The target is the Bacillaceae protein annotated as tRNA-Val4.

Target sequence: MSYSYSFTRTPSGRLLIKLPEEVALFSDFIELIATEERADEFISIVDQVMNGTHDEFEILFNAPTVVIKPDVTSVSLADILDNPPPEQYMETEEFRKLILVWKEKLPIRFINEDEEH

Starting minibinder: MVREIEISGGGLLVEIEVSEELSDEFEEVLKRFLEERFPGDFTIKLLPRPRSENDPRTVIRVLISGRGFKSEESWRRFIRSFRRLLRRFLRR

Folding the sequences together gives this model.
Amino acid sequence: MSYSYSFTRTPSGRLLIKLPEEVALFSDFIELIATEERADEFISIVDQVMNGTHDEFEILFNAPTVVIKPDVTSVSLADILDNPPPEQYMETEEFRKLILVWKEKLPIRFINEDEEH
Amino acid sequence: MVREIEISGGGLLVEIEVSEELSDEFEEVLKRFLEERFPGDFTIKLLPRPRSENDPRTVIRVLISGRGFKSEESWRRFIRSFRRLLRRFLRR
Repeated sequence: MSYSYSFTRTPSGRLLIKLPEEVALFSDFIELIATEERADEFISIVDQVMNGTHDEFEILFNAPTVVIKPDVTSVSLADILDNPPPEQYMETEEFRKLILVWKEKLPIRFINEDEEH
Repeated sequence: MVREIEISGGGLLVEIEVSEELSDEFEEVLKRFLEERFPGDFTIKLLPRPRSENDPRTVIRVLISGRGFKSEESWRRFIRSFRRLLRRFLRR
């Protein structure tokens, strides 16, 4: 993936992904994906847009919304805040890779690490 | 009777986490909104997703396609109206 990323955890152990500022709103969407099944479904939707089955596809997932087009995907928080941040964009192929990166972490999403030695 | 329907425009998937207490009311409001405003078939699912024993939650999932709309402008207007409806419940 062309964008840098790192993983962190909340005090409760919940997994987060940090992205560069220019695409940081995508973290808000990605972090809502709780299961490998849901990630695979979103990948399938992306593939259907990239192969022309759909002209575009919009996913409203709680607060964030993504609009997937063949070449570019946007993310926004419109209609949630009185003054939402500007929408952000990434290449749709990179968005697909981001979902895959997140999917690989889902088996350990809620790992309590106070156990160690 | 068999009708062939072409998919034009795009698709929409909405997933919203709401309190279990509000989920039935929200599902009913969504059904009426979609029946009045969306000319095609749609699916609403309720998926349990509790945060804790004291904070029961449900995900409401709506899947629709753009095949019911004749123009991009109509599709856009529908999405804007739908977002306003969702905002009302997210603030409760």

Every structure and binding outcome here is predicted by computer rather than measured.

Our first trial makes two mutations in the binder, G11M and R37N, and the variant's predicted hold on the target is far stronger. The starting design has no reliable placement. Now M11, in the binder's first strand, lies against target H54 and F57, and its backbone hydrogen-bonds to that of target E56 and E58. N37, in the binder's first helix, makes no lasting contact. Methionine suits a strand better than glycine and can cover aromatic rings, so it is the likelier cause, though neither mutation is tested alone. This becomes the running best.

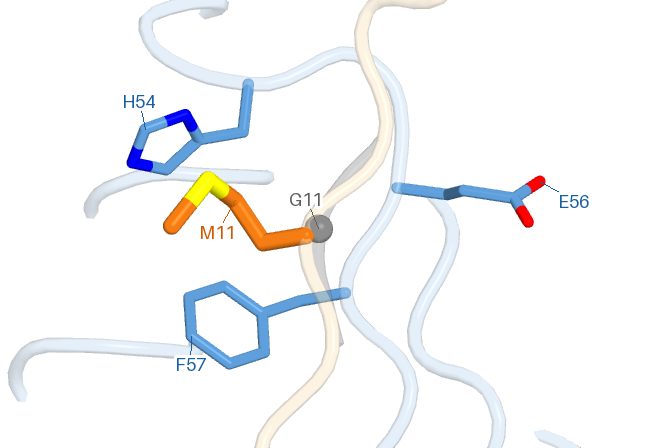
G11M beside target H54, E56 and F57, with the old side chain in gray, the new in orange and target residues in blue. In every panel, a dashed line is a polar contact in that particular model; only those that persist from model to model count as bonds in the text.

Next comes S8E, which would seem to leave predicted affinity far lower. Binder S8 sits in a loop without steady contact, yet with glutamate there the binder no longer docks convincingly. Added negative charge may be unwelcome near an acidic target surface, but no contact demonstrates that. We keep serine.

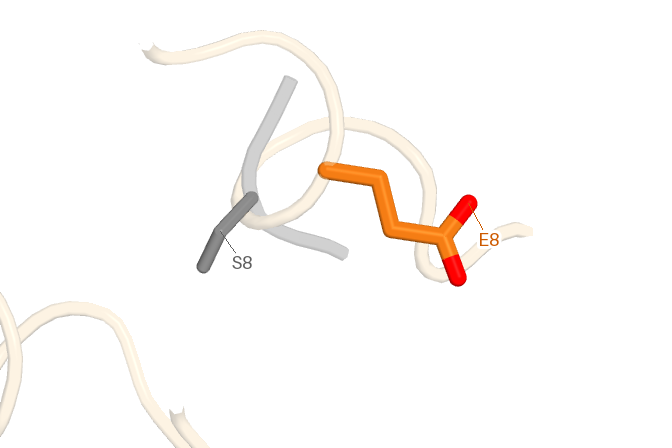
S8E, with no target residue near enough to draw.

With R83K, in the binder's second helix, there is reason to expect stronger binding. Arginine forms salt bridges to target E58 and D79; lysine keeps the bridge to E58 and rests against target L60. Binder R87 also gains a bridge to target D82. Perhaps the slimmer side chain lets the helix settle better while preserving its charge. K83 joins the running best.

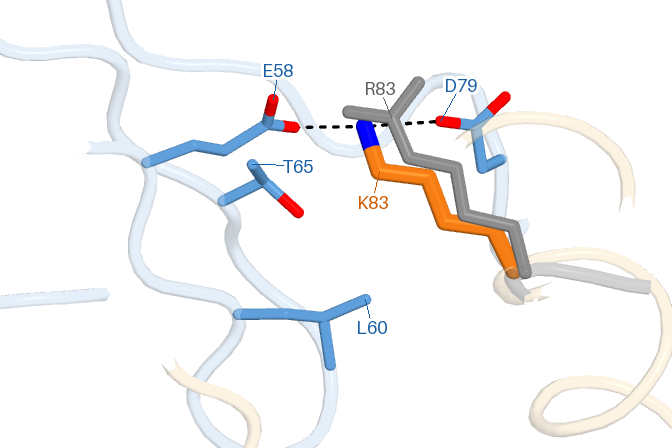
R83K with target E58, L60, T65 and D79.

In the variant carrying E15K and R61H, the modelled hold is far weaker. Binder E15, in the first strand, pairs with target R38, while binder R61, in the third, pairs with target E41. K15 keeps the backbone bonds, takes over the bridge to E41 and meets target F42 and F61, but it puts a positive charge beside R38. Binder H61 loses steady contact, and the pose shifts. The original charge pairs probably suit this mixed patch better, and they stay.

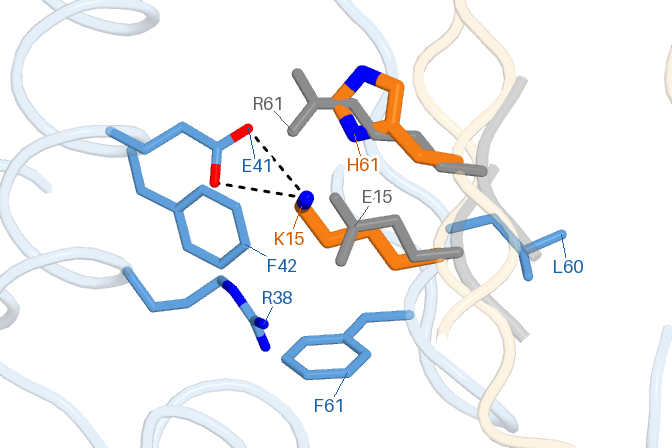
E15K and R61H with target R38, E41, F42, L60 and F61.

Now take L12H with I79Y, which appear to leave computed affinity much lower. Binder L12, in the first strand, leans on target E58, and binder I79, in the second helix, grazes the same residue. After the mutations, no dependable pose remains. A polar ring and a bulky one may disturb the fit around E58, but we cannot divide the blame. Both are dropped.

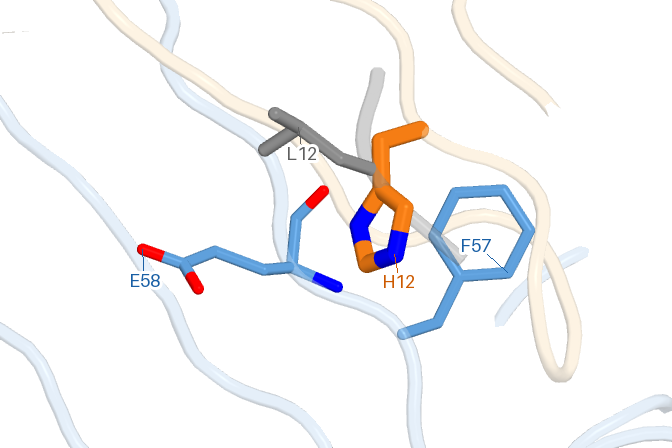
L12H with target F57 and E58, the variant laid onto the earlier design's pose.

G9N, G10A and N54G, all in binder loops, are together expected to make binding stronger. N9 keeps glycine's backbone pairing with target D55, adds a further hydrogen bond to it, and nestles against target H54 and D55. Binder A10 sits against target E56, which glycine only brushes. Binder position 54 has no steady contact either way. The gain plausibly comes from a closer fit at the entrance to the first strand, though no mutation is isolated. All three are carried forward.

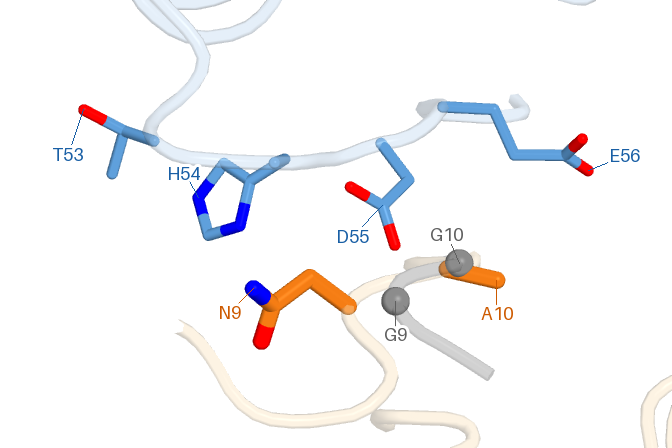
G9N and G10A with target T53, H54, D55 and E56.

With L85V and L86I in its second helix, the binder's predicted hold is stronger. The contacts do not explain this. Binder position 85 stays off the target, I86 gives up leucine's faint touch on target L60, and binder R87 and L90 lose contacts with target D79 and I80, respectively. Both mutations enter the running best.

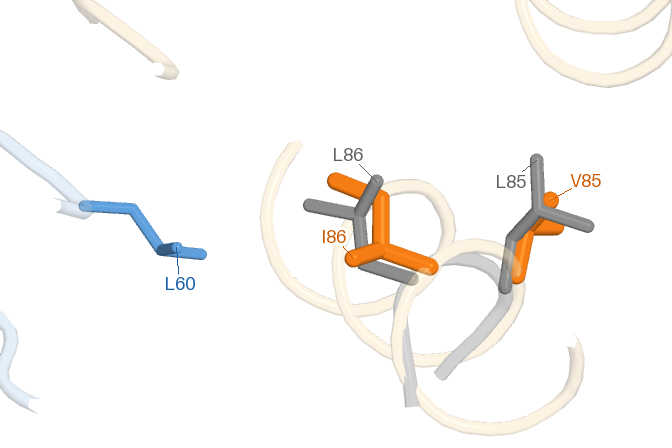
L86I and L85V with target L60.

It would seem that L12D with I16L leaves modelled affinity far lower. In the binder's first strand, L12 rests on target E58, and binder I16 on target L60 and N62. The variant cannot be placed with confidence. Aspartate next to a glutamate is the natural suspect, although this pair alone cannot establish that. Neither mutation is kept.

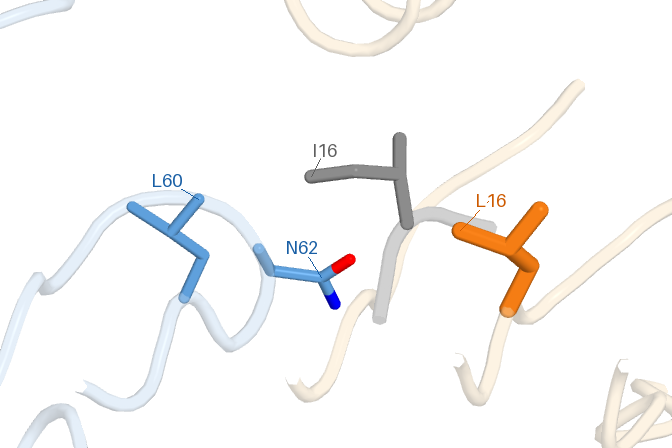
I16L with target L60 and N62.

For L12D alone, there is reason to expect far weaker binding. Leucine's contact with target E58 again gives way to an unsettled pose, so aspartate is enough to do the damage, and I16L remains unjudged. Charge repulsion may contribute, but the histidine variant also fares badly, which suggests a broader need for a hydrophobic, strand-friendly side chain. Binder L12 stays.

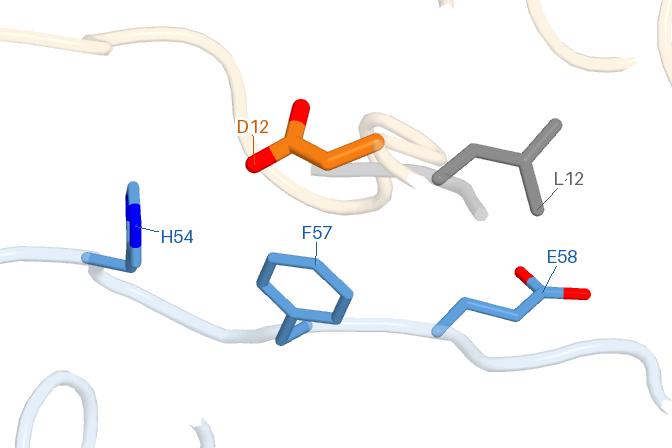
L12D with target H54, F57 and E58.

In the I7M and R91L variant, the computed hold is about unchanged. Binder position 7, in a loop, has no stable contact with either side chain. In the second helix, L91 forfeits arginine's salt bridge to target D82, while binder R87 gains a hydrogen bond to the backbone of target D79. That bridge may be dispensable, or its loss may be offset. The running best stands.

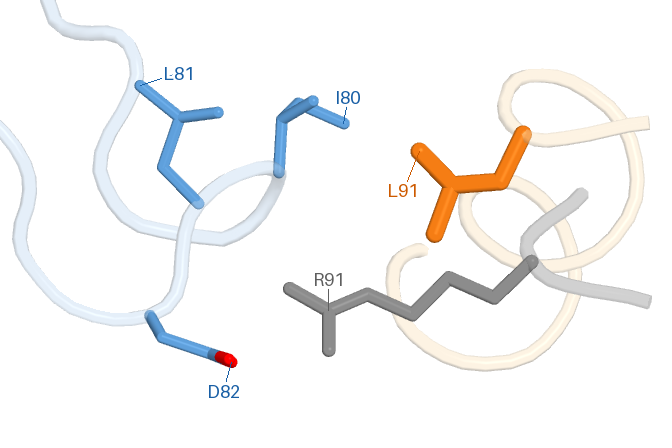
R91L with target I80, L81 and D82.

I79V appears to leave predicted affinity higher. Isoleucine and valine at this position in the binder's second helix both just skim target E58, so the contacts offer no explanation. A preference for a small side chain would fit both this result and the earlier tyrosine variant, but that is an inference. V79 is carried forward.

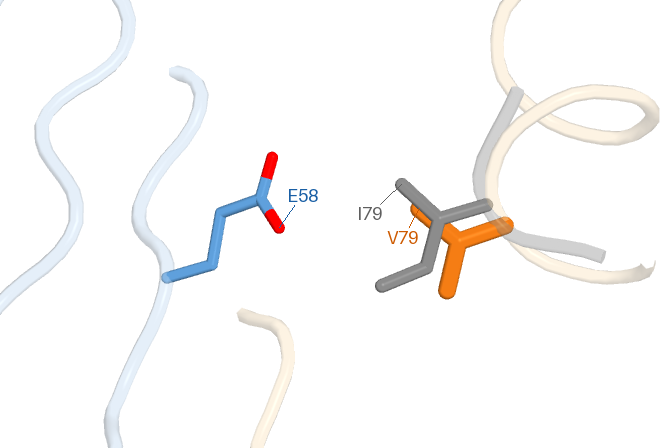
I79V with target E58.

I64G with G68N is expected to make binding far weaker. Neither binder position engages the target, before or after. Elsewhere, binder I16 and R76 gain contacts with target N62 and E58, while binder R87 loses its hydrogen bond to the backbone of target L81. Glycine in the third strand may undermine the fold, or the loop at 68 may need glycine's flexibility. We keep neither.

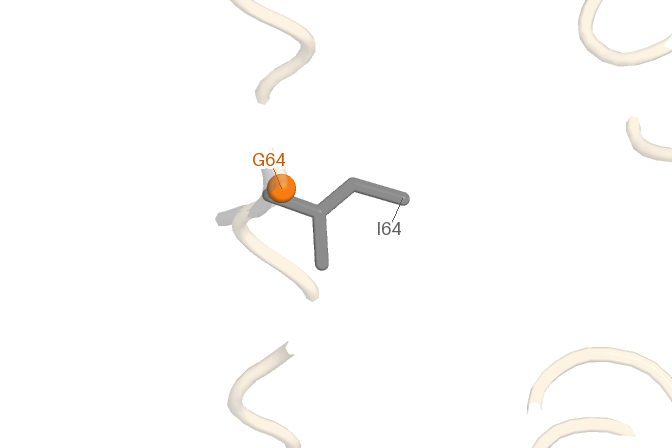
I64G, with no target residue within drawing range.

With E17D and T58V, the binder's predicted hold is weaker. D17, in its first strand, preserves the backbone hydrogen bond to target N62, and position 58, in its third, remains out of contact. The losses lie elsewhere: binder R87 lets go of target L81, and binder R91 of target D82. The effect looks indirect and cannot be assigned to either mutation, and the running best is retained.

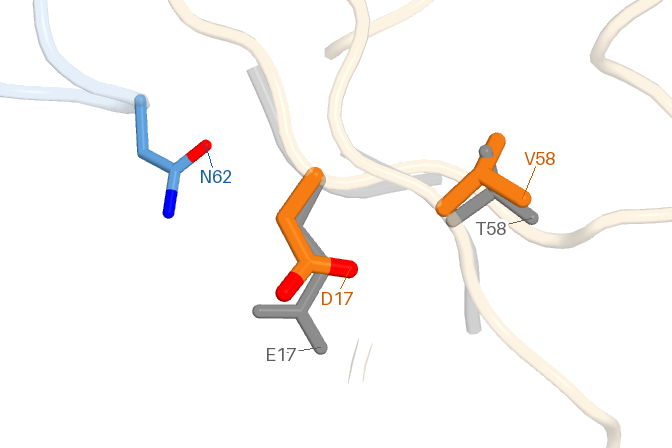
E17D and T58V with target N62.

G66P would seem to leave computed affinity much lower. Neither residue in this binder loop holds on to the target. However, binder K83 loses its salt bridge and packing with target D79, and binder R87 trades its bond to target L81 for packing against D79. Proline restricts the backbone, and may thereby displace the second helix. Glycine stays.

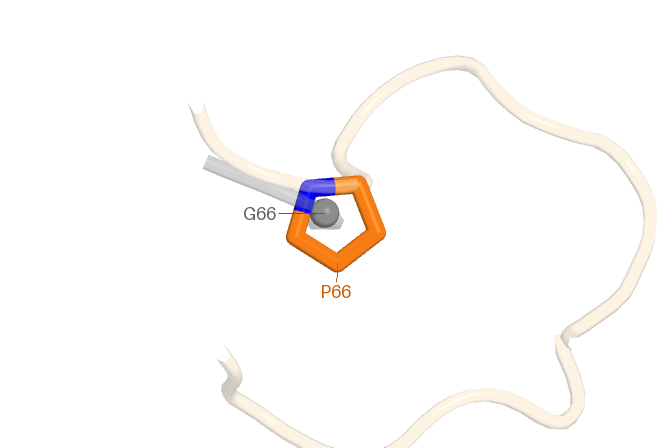
G66P, with no target residue close enough to show.

For K83Y with R87L, we can expect far weaker binding. Binder K83 bridges to target E58 and D79, and binder R87 to target D82. The tyrosine instead hydrogen-bonds to E58 and lies on target L60 and T65, while the leucine meets target A78, D79 and I80. Binder R91 also loses its bridge to D82. The new packing apparently cannot replace positive charge against this acidic surface, and both mutations are discarded.

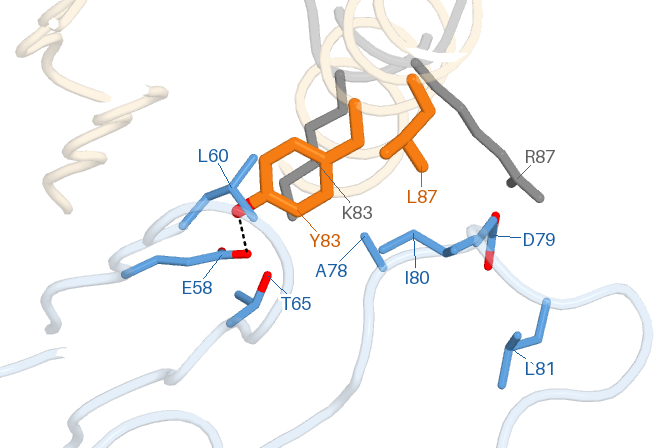
K83Y and R87L with target E58, L60, T65, A78, D79, I80 and L81.

In the F38L variant, the modelled hold is weaker. This binder loop position has no lasting contact with the target in either form, yet binder R87 again loses its bond to target L81. The aromatic ring may support the binder's own structure, though the interface contacts cannot tell us. Phenylalanine remains.

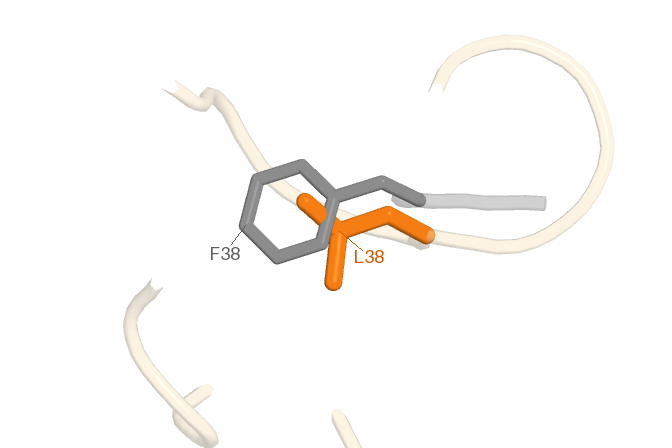
F38L, with no target residue near enough to appear.

Combining S8E, E17D and G66P appears to leave predicted affinity far lower. Binder E8 loses serine's light touch on target D55, binder D17 keeps its bond to target N62, and the proline makes no steady contact. Despite some new packing by the second helix, binder A10, I16 and R87 lose contacts with target E56, L60 and L81, respectively. S8E and G66P are each damaging alone, so either could account for this. None is kept.

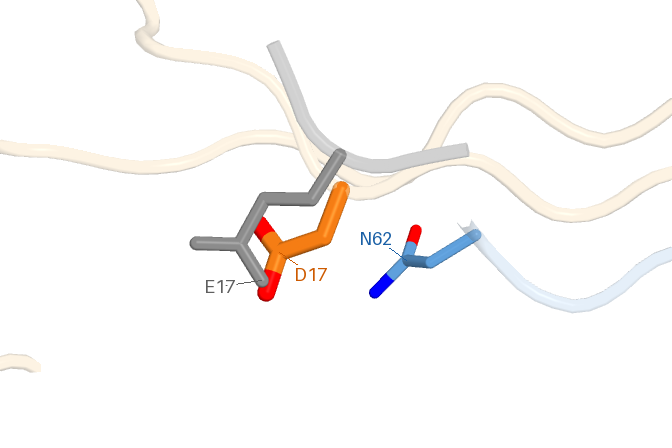
E17D with target N62.

There is reason to expect that I5G with E28R makes binding neither appreciably stronger nor weaker. These binder positions, in a loop and the first helix, stay clear of the target before and after, which probably explains the tolerance. The running best does not change.

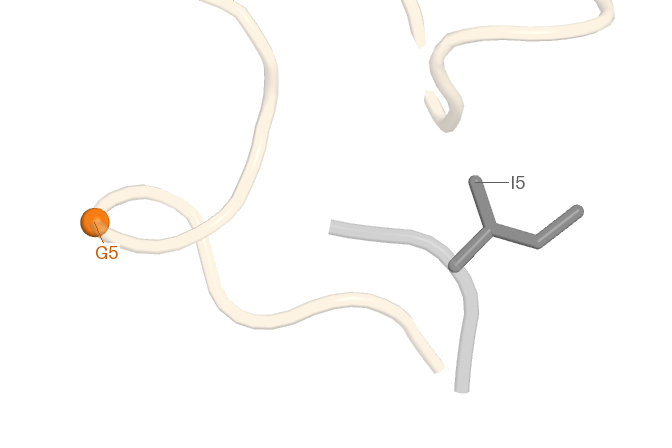
I5G, with the old binder laid onto the new pose and no target residue near enough to draw.

In the V2S variant, the predicted hold is about the same. Neither valine nor serine, in the loop at the binder's amino terminus, makes steady contact with the target, so polarity here seems to matter little. The mutation is not carried forward.

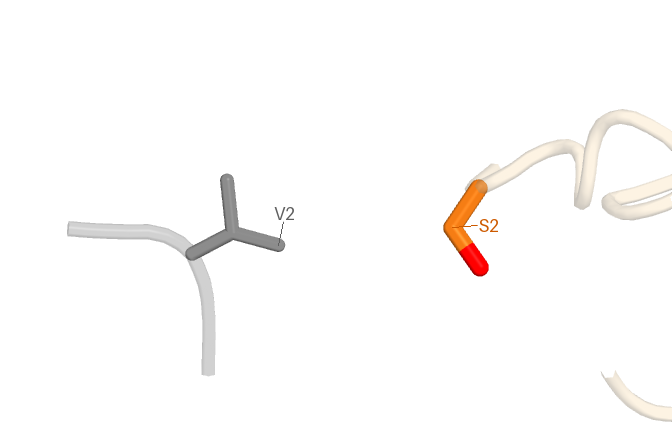
V2S, with the old binder laid onto the new pose and no target residue within drawing range.

The overall best design therefore carries G9N, G10A, G11M, R37N, N54G, I79V, R83K, L85V and L86I. It is predicted to bind far better than the start, with a confidently modelled interface.

Its sequence is: MVREIEISNAMLLVEIEVSEELSDEFEEVLKRFLEENFPGDFTIKLLPRPRSEGDPRTVIRVLISGRGFKSEESWRRFVRSFKRVIRRFLRR

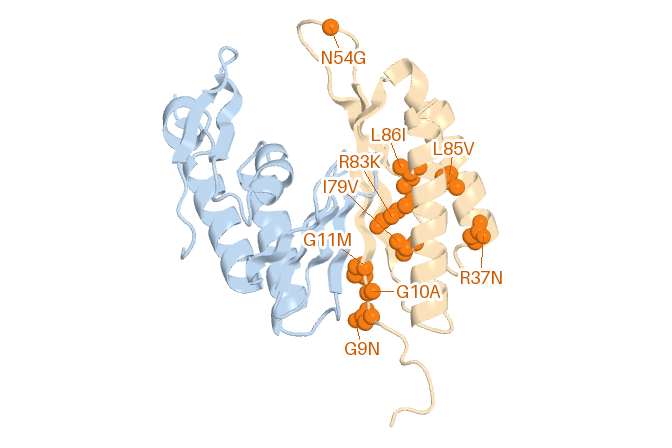
The whole final complex, with the target in pale blue, the binder in pale orange and side chains that differ from the start as orange spheres.

So what does this target want? The predictions favor a binder strand, through positions 11, 13 and 15, that pairs its backbone with the target's from E56 to N62. Its side chains are mostly hydrophobic: binder M11 on target H54 and F57, L12 on target E58, L13 on target I59, and V14 and I16 on target L60. Just before the strand, the favored design has compact N9 and A10 in place of glycines.

The predictions also favor matched charges, with binder E15 facing target R38 and binder R61 facing target E41. The second helix does best with K83 and R87 against target E58, D79 and D82, and with a small valine at 79; binder R91 also reaches D82 but seems less essential. They disfavor acids at binder positions 8 and 12, replacing the charged residues at 15 and 61 together, and neutralizing both 83 and 87. They also counsel care at binder F38 and G66, and at I64 and G68 as a pair, where mutations weaken predicted binding without any steady contact with the target.